Researcher: The target is a bacterial orphan protein, or possibly one domain of it: MKLSVSNHTSDLYAKYVNVLACGDKPISVGKLHEFTDDLAKSQLLLQDFNWDDWYLNSHLVDRPEYIADASLHECQLLLTAMTRLERFSPGVMDNMRRQGVLIAILERYNNFSMQLAC

The starting binder is a nanobody, numbered sequentially along its chain: QVQLQESGGGLVQAGGSLRLSCAASGNISSLYSVGWYRQAPGKERELVAGILGDGPTVYADSVKGRFTISRDNAKNTVYLQMNSLKPEDTAVYYCAVFDIFRIRNPEKARYWGQGTQVTVSS

Backbone model:
């Protein structure tokens, strides 16, 4: 059973779509912190994160088109892995932005929320 | 251009240990992952161990508890410690560098080493 998507999912897309758009302009440290905090507030970051679970689902990063059909849990795994790894390897989040992965995840969440009809 | 050179392969009895090294000719960015793949005759390459940037490690189920990957950034070298070796571990072992999250897709490797043979006799 999937967790319910919060009402904040469509707000995240609108708030961040321009900041996370593909391109050469890196996300600032301040915007990265704001984004991460908003992910946590929206319950999009897993508390019981397991790198083996991420490993089983890491193929989604290779092929952004598969993210369009990802489950809520898969999206949470990807987002949590990126935020955790940023602490060890600064620049991971901006790298995922440049590859279109972050936008794809937010678009997936936006589409999931729209499917639930008001 | 980064060149990768594996070393440390060889012949070992079952239950023995080997330590593989993957020396890089230049710095490997912390935005990359390094993986050890292996290929047995007649089989496809499979990921056996990976290190994501400077942080977490992942392992195939068949090697968990027996193999340990580590990274020494000062030496631009990644290691694979292989303990409790089994005949099924016999393969050519390759190190490869990937974008940090693409380690499971061998077609997306940025660089491959030439490989080192590991042979485990019964």
């Amino acid at each position: 059973m999937k967790l319910s998507v919060s009402n904040h999912t469509s707000d995240l897309y609108a708030k961040y779509v321009n900041v996370l758009a593909c391109g050469d302009k890196p996300i600032s440290v301040g915007k990265l912190h704001e984004f991460t905090d908003d992910l946590a507030k929206s319950q999009l970051l897993l508390q019981d994160f397991n790198w083996d679970d991420w490993y089983l689902n890491s193929h989604l990063v290779d092929r952004p088109e598969y993210i369009a059909d990802a489950s809520l849990h898969e999206c949470q795994l990807l987002l949590t892995a990126m935020t955790r790894l940023e602490r060890f390897s600064p620049g991971v989040m901006d790298n995922m932005r440049r590859q279109g992965v972050l936008i794809a995840i937010l678009e997936r969440y936006n589409n999931f929320s729209m499917q639930l009809a008001c | 251009q980064v060149q990768l050179q594996e070393s440390g392969g060889g012949l070992v009895q079952a239950g023995g240990s080997l330590r593989l090294s993957c020396a890089a000719s230049g710095n490997i960015s912390s935005l990359y992952s390094v993986g050890w793949y292996r290929q047995a005759p007649g089989k496809e390459r499979e990921l056996v161990a990976g290190i994501l940037g400077d942080g977490p490690t992942v392992y195939a189920d068949s090697v968990k508890g027996r193999f340990t990957i580590s990274r020494d950034n000062a030496k631009n070298t990644v290691y694979l410690q292989m303990n409790s070796l089994k005949p099924e571990d016999t393969a050519v072992y390759y190190c490869a560098v990937f974008d940090i999250f693409r380690i499971r897709n061998p077609e997306k490797a940025r660089y491959w080493g030439q490989g080192t043979q590991v042979t485990v006799s019964s």

Modeller: All structures and changes in binding here are computed predictions, not measurements.

Researcher: Do histidine in place of the binder's Leu31 and isoleucine in place of both Phe101 and Arg104 improve predicted binding?

Modeller: No, they make it worse, so the starting design remains the reference, the best so far. Leu31 in CDR1 rests against the target's Gly91 and Val92. In CDR3, Phe101 nestles among hydrophobic target residues including Trp54, Met82 and Leu85, while Arg104 hydrogen-bonds to the target backbone at Tyr55 and Leu56. The candidate has no reliable pose, and the three effects cannot be separated.

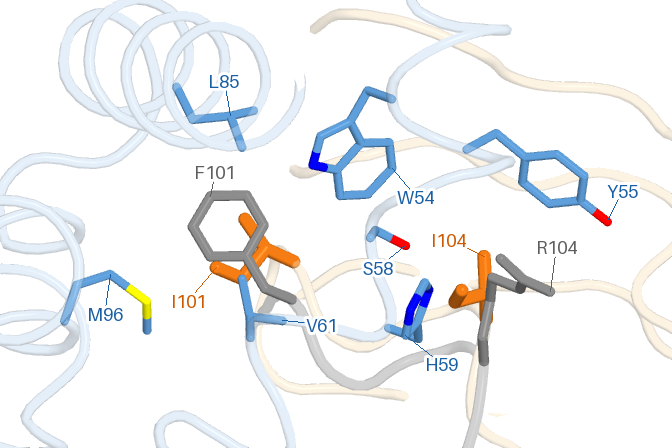
Isoleucines replace Phe101 and Arg104 near the target's Trp54, Tyr55 and Leu85, with old side chains gray, new ones orange and target residues blue. These views use one predicted model apiece and draw its polar contacts as dashes; some don't hold up in repeat predictions, and the text doesn't count them.

Researcher: Is serine in place of Arg102 in CDR3 likely to strengthen binding?

Modeller: Yes, the prediction improves, and this candidate becomes the reference. Arginine forms a salt bridge with the target's Asp62 and a hydrogen bond to its Gln99; serine simply hydrogen-bonds to Asp62. A short side chain may satisfy that carboxylate with less flexibility to give up.

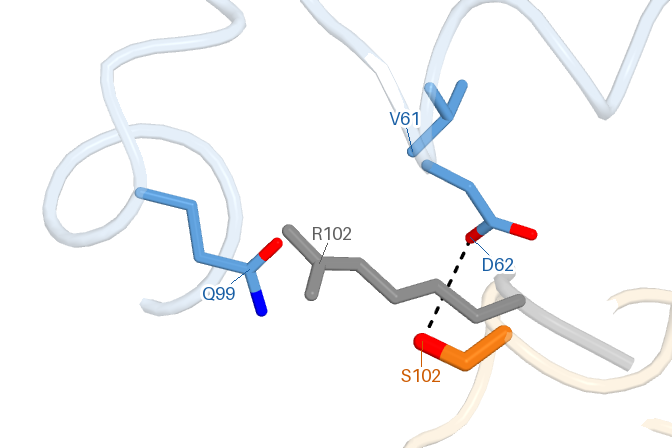
Serine replaces Arg102 near the target's Asp62 and Gln99.

Researcher: Which direction does binding move with glycine in place of Pro56, leucine in place of Phe101 and alanine in place of Lys108?

Modeller: Sharply downward in the prediction, so none is kept. Pro56 in CDR2 lies against the target's Trp51, Leu85 and Phe88, whereas Lys108 in CDR3 only grazes its Asp62. Shrinking both Pro56 and Phe101 plausibly removes too much hydrophobic surface, but the new pose is too uncertain to tell.

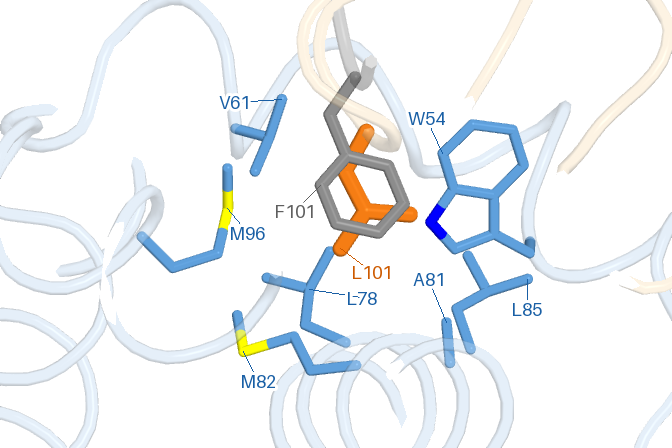
Leucine replaces Phe101 among the target's Trp54, Met82, Leu85 and Met96.

Researcher: Would valine in place of Gly55 in CDR2 leave the binder binding any differently from the reference?

Modeller: Yes, it is predicted to bind much more weakly, and the reference stands. Glycine just brushes the target's Phe88, and with valine no dependable pose emerges. Glycine allows backbone angles that valine resists, so this loop, as it stands, may struggle to accommodate it.

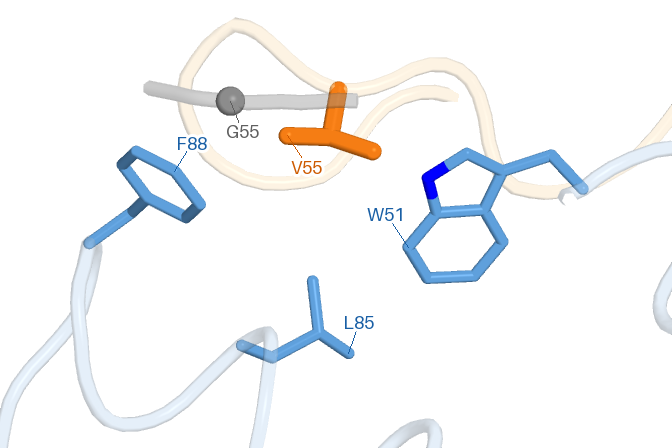
Valine replaces Gly55 near the target's Trp51, Leu85 and Phe88.

Researcher: Does the candidate with threonine in place of Val58 in CDR2 outperform the reference?

Modeller: No, it underperforms in the prediction, so valine stays. Valine contacts the target's Trp54 and Tyr55, while threonine retains only Tyr55. Their shapes are similar, which suggests that a hydroxyl suits this aromatic surface less well than a methyl.

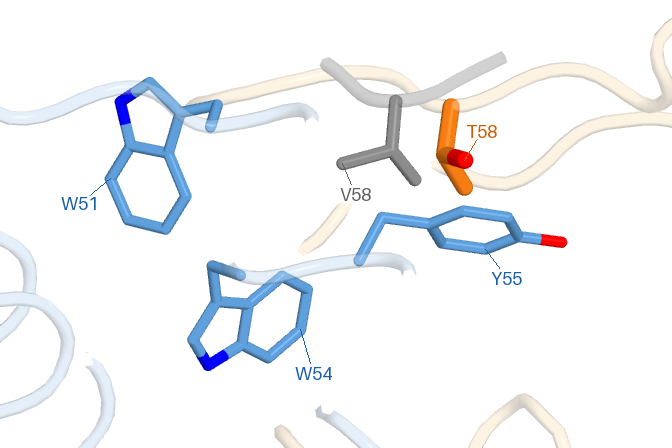
Threonine replaces Val58 beside the target's Trp54 and Tyr55.

Researcher: Does aspartate in place of Ser30, together with valine in place of Gly55 and threonine in place of Val58, improve binding?

Modeller: No, predicted binding is far worse, and all three are dropped. Ser30 in CDR1 makes a backbone hydrogen bond to the target's Ser89, whose fate is unclear without a trustworthy pose. The other two substitutions each do harm alone, so this says little about aspartate.

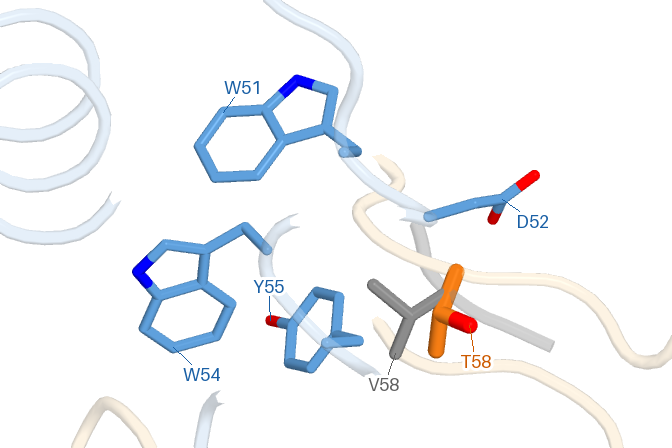
Threonine replaces Val58 near the target's Trp51, Asp52, Trp54 and Tyr55.

Researcher: Are phenylalanine in place of Leu52, glutamate in place of Asp54 and alanine in place of Pro56, all in CDR2, likely to strengthen binding?

Modeller: No, they are predicted to weaken it, and the reference holds. Leu52 reaches the target's Trp51, Trp54 and Leu85, but phenylalanine meets only Trp54. Alanine keeps only Trp51 of proline's partners, and glutamate loses aspartate's faint touch on the target's Phe88 and Ser89. The binder's Val58 gains Trp51, apparently too little to offset the thinner packing.

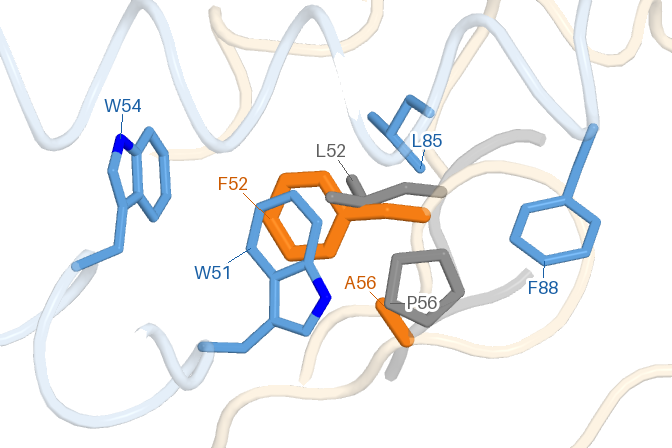
Phenylalanine and alanine replace Leu52 and Pro56 near the target's Trp51, Trp54, Leu85 and Phe88.

Researcher: Which direction does binding move with phenylalanine in place of Ser30, glutamate in place of Leu31 and arginine in place of Leu52?

Modeller: Steeply downward in the model, so these are set aside. Both leucines cover nonpolar parts of the target, where charges would be costly to strip of water. That is a plausible cause, although the pose is unresolved and phenylalanine may contribute.

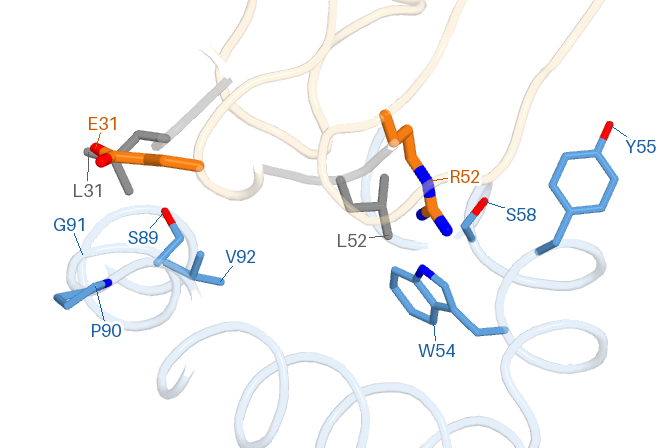
Glutamate and arginine replace Leu31 and Leu52 near the target's Trp54, Gly91 and Val92.

Researcher: Would valine in place of Gly55, alanine in place of Pro56 and methionine in place of Phe101 make the binder bind any differently?

Modeller: Yes, more strongly by prediction, and all three enter the reference. Val55 now packs against the target's Phe88, Ala56 retains Trp51, and Met101 fits against Trp54, Val61, Met82 and Met96. The binder's Arg104 gains a hydrogen bond to the target's His59 and Lys108 settles against Asp62, though Leu52 loses Trp51. Valine alone is very damaging, so context matters. Removing the neighbouring proline may let the loop accept it, but no candidate isolates that effect.

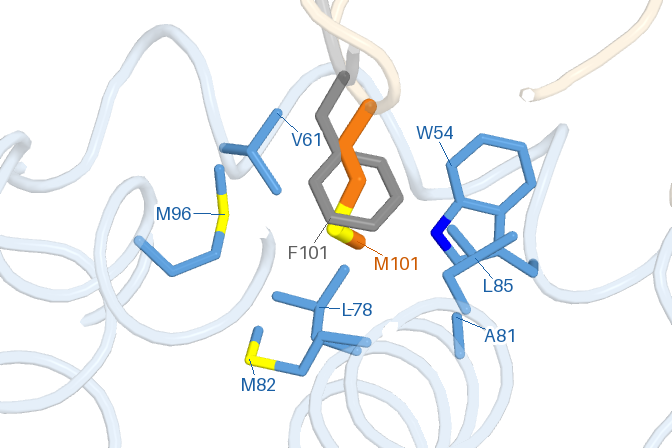
Methionine replaces Phe101 among the target's Trp54, Val61, Met82 and Met96.

Researcher: On this background, does the candidate with threonine in place of Val58 outperform the reference?

Modeller: No, it is again predicted to underperform and is not kept. Threonine preserves the contact with the target's Tyr55 and adds a hydrogen bond to its Asp52. That bond may not repay the cost of taking the polar groups out of water.

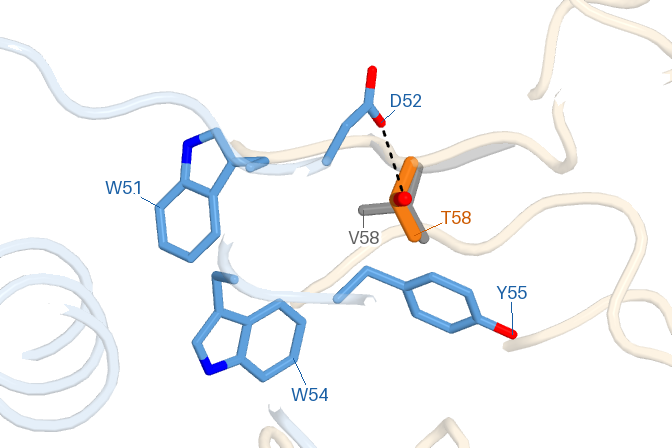
Threonine replaces Val58 beside the target's Asp52 and Tyr55.

Researcher: Does leucine in place of Pro106 in CDR3 improve binding?

Modeller: Yes, computed binding improves, and leucine is carried forward. Neither residue touches the target consistently, although the binder's Leu52 regains the target's Trp51. The contacts offer no direct explanation; a change in loop shape is one possibility.

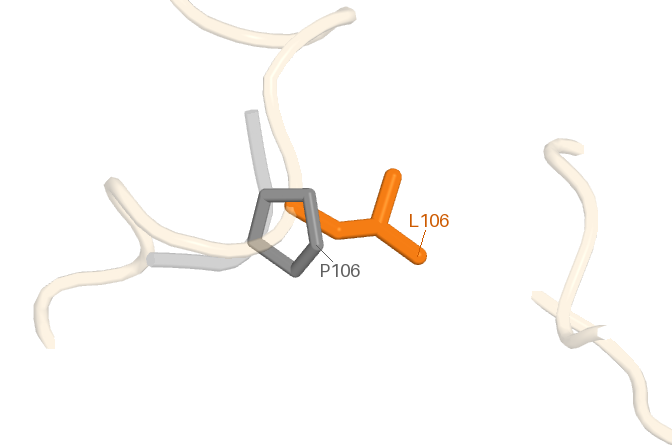
Leucine replaces Pro106, with no target residue close enough to be drawn.

Researcher: Are aspartate in place of Val55, isoleucine in place of Thr57 and arginine in place of Lys108 likely to strengthen binding?

Modeller: No, the prediction is weaker, so the reference is unchanged. Aspartate only skims the target's Trp51 and Phe88, giving up valine's packing, and the binder's position 57 hardly reaches Trp51 either way. Arginine adds a hydrogen bond to the backbone of the target's Asp62, while the binder's Leu31 loses Ser89. A charge beside aromatic rings is a reasonable suspect, though untested alone.

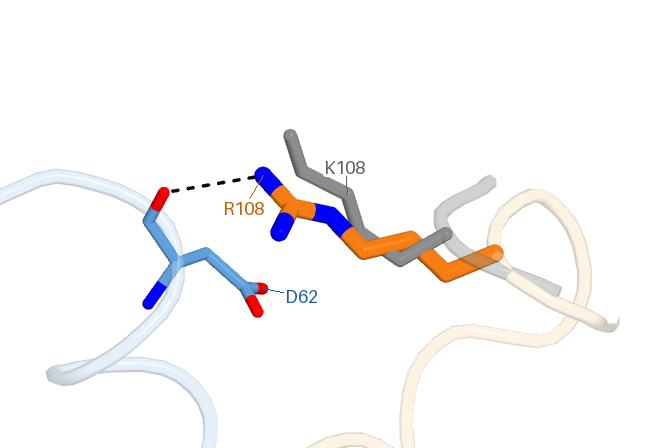
Arginine replaces Lys108 beside the target's Asp62.

Researcher: Which direction does binding move with proline in place of Arg104?

Modeller: Upward in the prediction, making this the new reference. Arginine's hydrogen bonds to the target backbone at Tyr55 and Leu56 disappear, but proline lies along the helix at Trp54, Tyr55, Ser58 and His59, and its backbone hydrogen-bonds to His59. The binder's Met101 trades the target's Leu85 for Ala81 and Val92, and Tyr59 gains a backbone hydrogen bond to the target's Asp52. The compact ring probably fits closely while steadying CDR3.

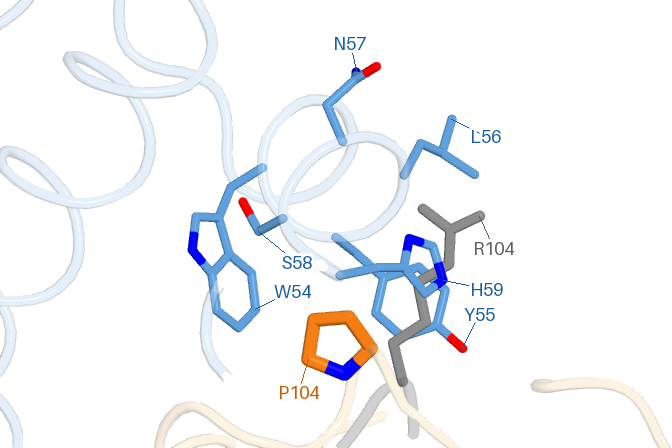
Proline replaces Arg104 against the target's Trp54, Tyr55, Ser58 and His59.

Researcher: Would isoleucine in place of Leu52 leave the binder binding any differently?

Modeller: Yes, it is expected to bind far more weakly, so leucine stays. Isoleucine touches the same target residues, Trp51, Trp54 and Leu85. Yet the binder's Leu31 loses the target's Gly91 and Val92, and Met101 also loses Val92. Branching nearer the backbone may shift how the neighbouring loops sit.

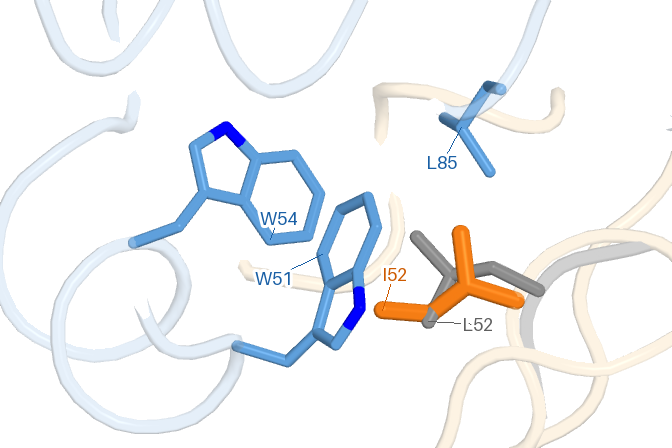
Isoleucine replaces Leu52 against the target's Trp51, Trp54 and Leu85.

Researcher: Does the candidate with tyrosine in place of Pro104 outperform the reference?

Modeller: No, its predicted binding falls far short, and proline remains. Tyrosine hydrogen-bonds to the target's Asp62 and His59 backbone but gives up Trp54 and Ser58. The binder's Met101 swaps Ala81 and Val92 back for Leu85, and its Asn105 loses a hydrogen bond to the His59 backbone. The larger ring seems to unseat the loop.

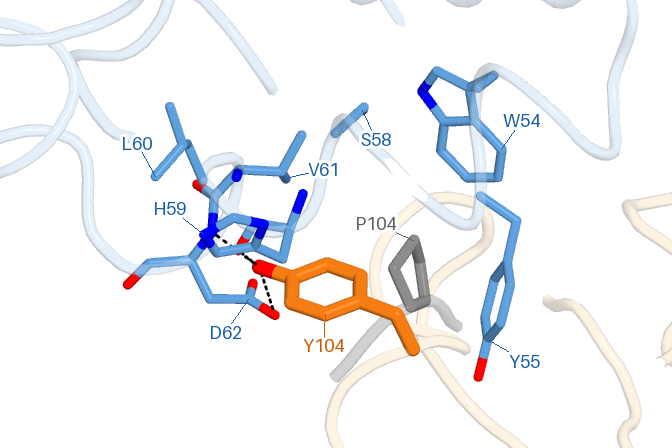
Tyrosine replaces Pro104 near the target's Tyr55, His59 and Asp62.

Researcher: Does valine in place of Leu52 improve binding?

Modeller: No, it makes predicted binding much worse and is discarded. The shorter side chain keeps the target's Trp54 and Leu85 but misses Trp51. The binder's Tyr59 loses its bond to the target's Asp52, and Asn105 loses its hold on His59. As with isoleucine, the disturbance spreads, suggesting that leucine's shape matters beyond its hydrophobicity.

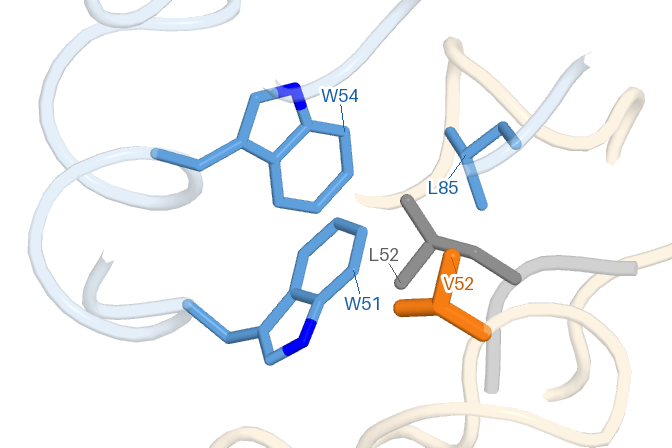
Valine replaces Leu52 near the target's Trp51, Trp54 and Leu85.

Researcher: Are glutamate in place of Leu31, threonine in place of Ser102 and serine in place of Asn105 likely to strengthen binding?

Modeller: No, they are predicted to weaken it greatly, and none is adopted. Leu31 covers the target's Ser89, Gly91 and Val92, Ser102 hydrogen-bonds to Asp62, and Asn105 bonds to His59, Asp62 and Arg63. Hydrophobic cover and polar contacts are both at risk, but no credible pose shows which suffers.

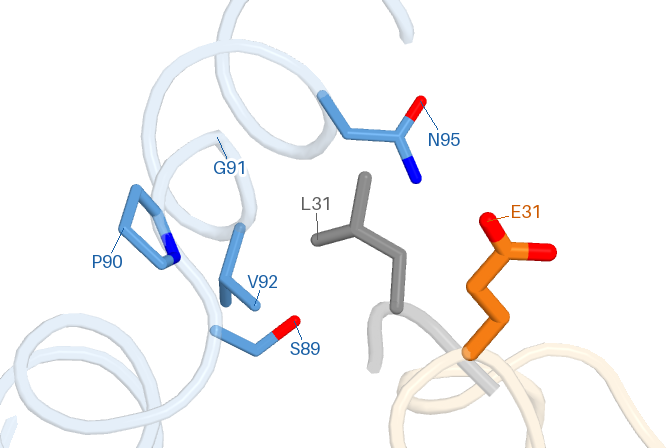
Glutamate replaces Leu31 near the target's Ser89, Gly91 and Val92.

Researcher: Which design is best overall?

Modeller: The one carrying Val55, Ala56, Met101, Ser102, Pro104 and Leu106. It is predicted to bind far better than the starting design, with a confidently modelled interface.

Its sequence is: QVQLQESGGGLVQAGGSLRLSCAASGNISSLYSVGWYRQAPGKERELVAGILGDVATVYADSVKGRFTISRDNAKNTVYLQMNSLKPEDTAVYYCAVFDIMSIPNLEKARYWGQGTQVTVSS

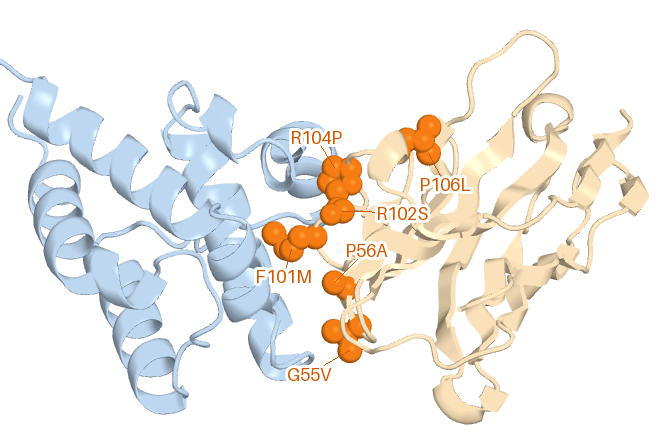
The final complex shows the target in pale blue, the binder in pale orange and side chains that differ from the start as orange spheres.

Researcher: What does this target want from a binder?

Modeller: The predictions favor closely fitted nonpolar side chains over the target's Trp51, Trp54, Tyr55, Leu85, Phe88 and Val92. On the binder, that means leucine specifically at 52, valine at 58 and compact proline at 104. Leucine at 31 also looks worth keeping, though it never changes alone. Val55, Ala56 and Met101 are supported as a set, with methionine reaching toward the target's Met82 and Met96. Leu106 helps without direct contact.

Around the target's His59, Asp62 and Arg63, the favored design uses short polar side chains, the binder's Ser102 and Asn105. Salt bridges join its Glu107 to the target's Arg63 and its framework Lys64 to the target's Asp52.

The predictions argue against isoleucine or valine at binder position 52, threonine at 58, tyrosine at 104, and valine at 55 without its accompanying substitutions. More tentatively, they disfavor charges at 31, 52 and 55. On this surface, an added hydrogen bond is a poor reason to give up a close nonpolar fit.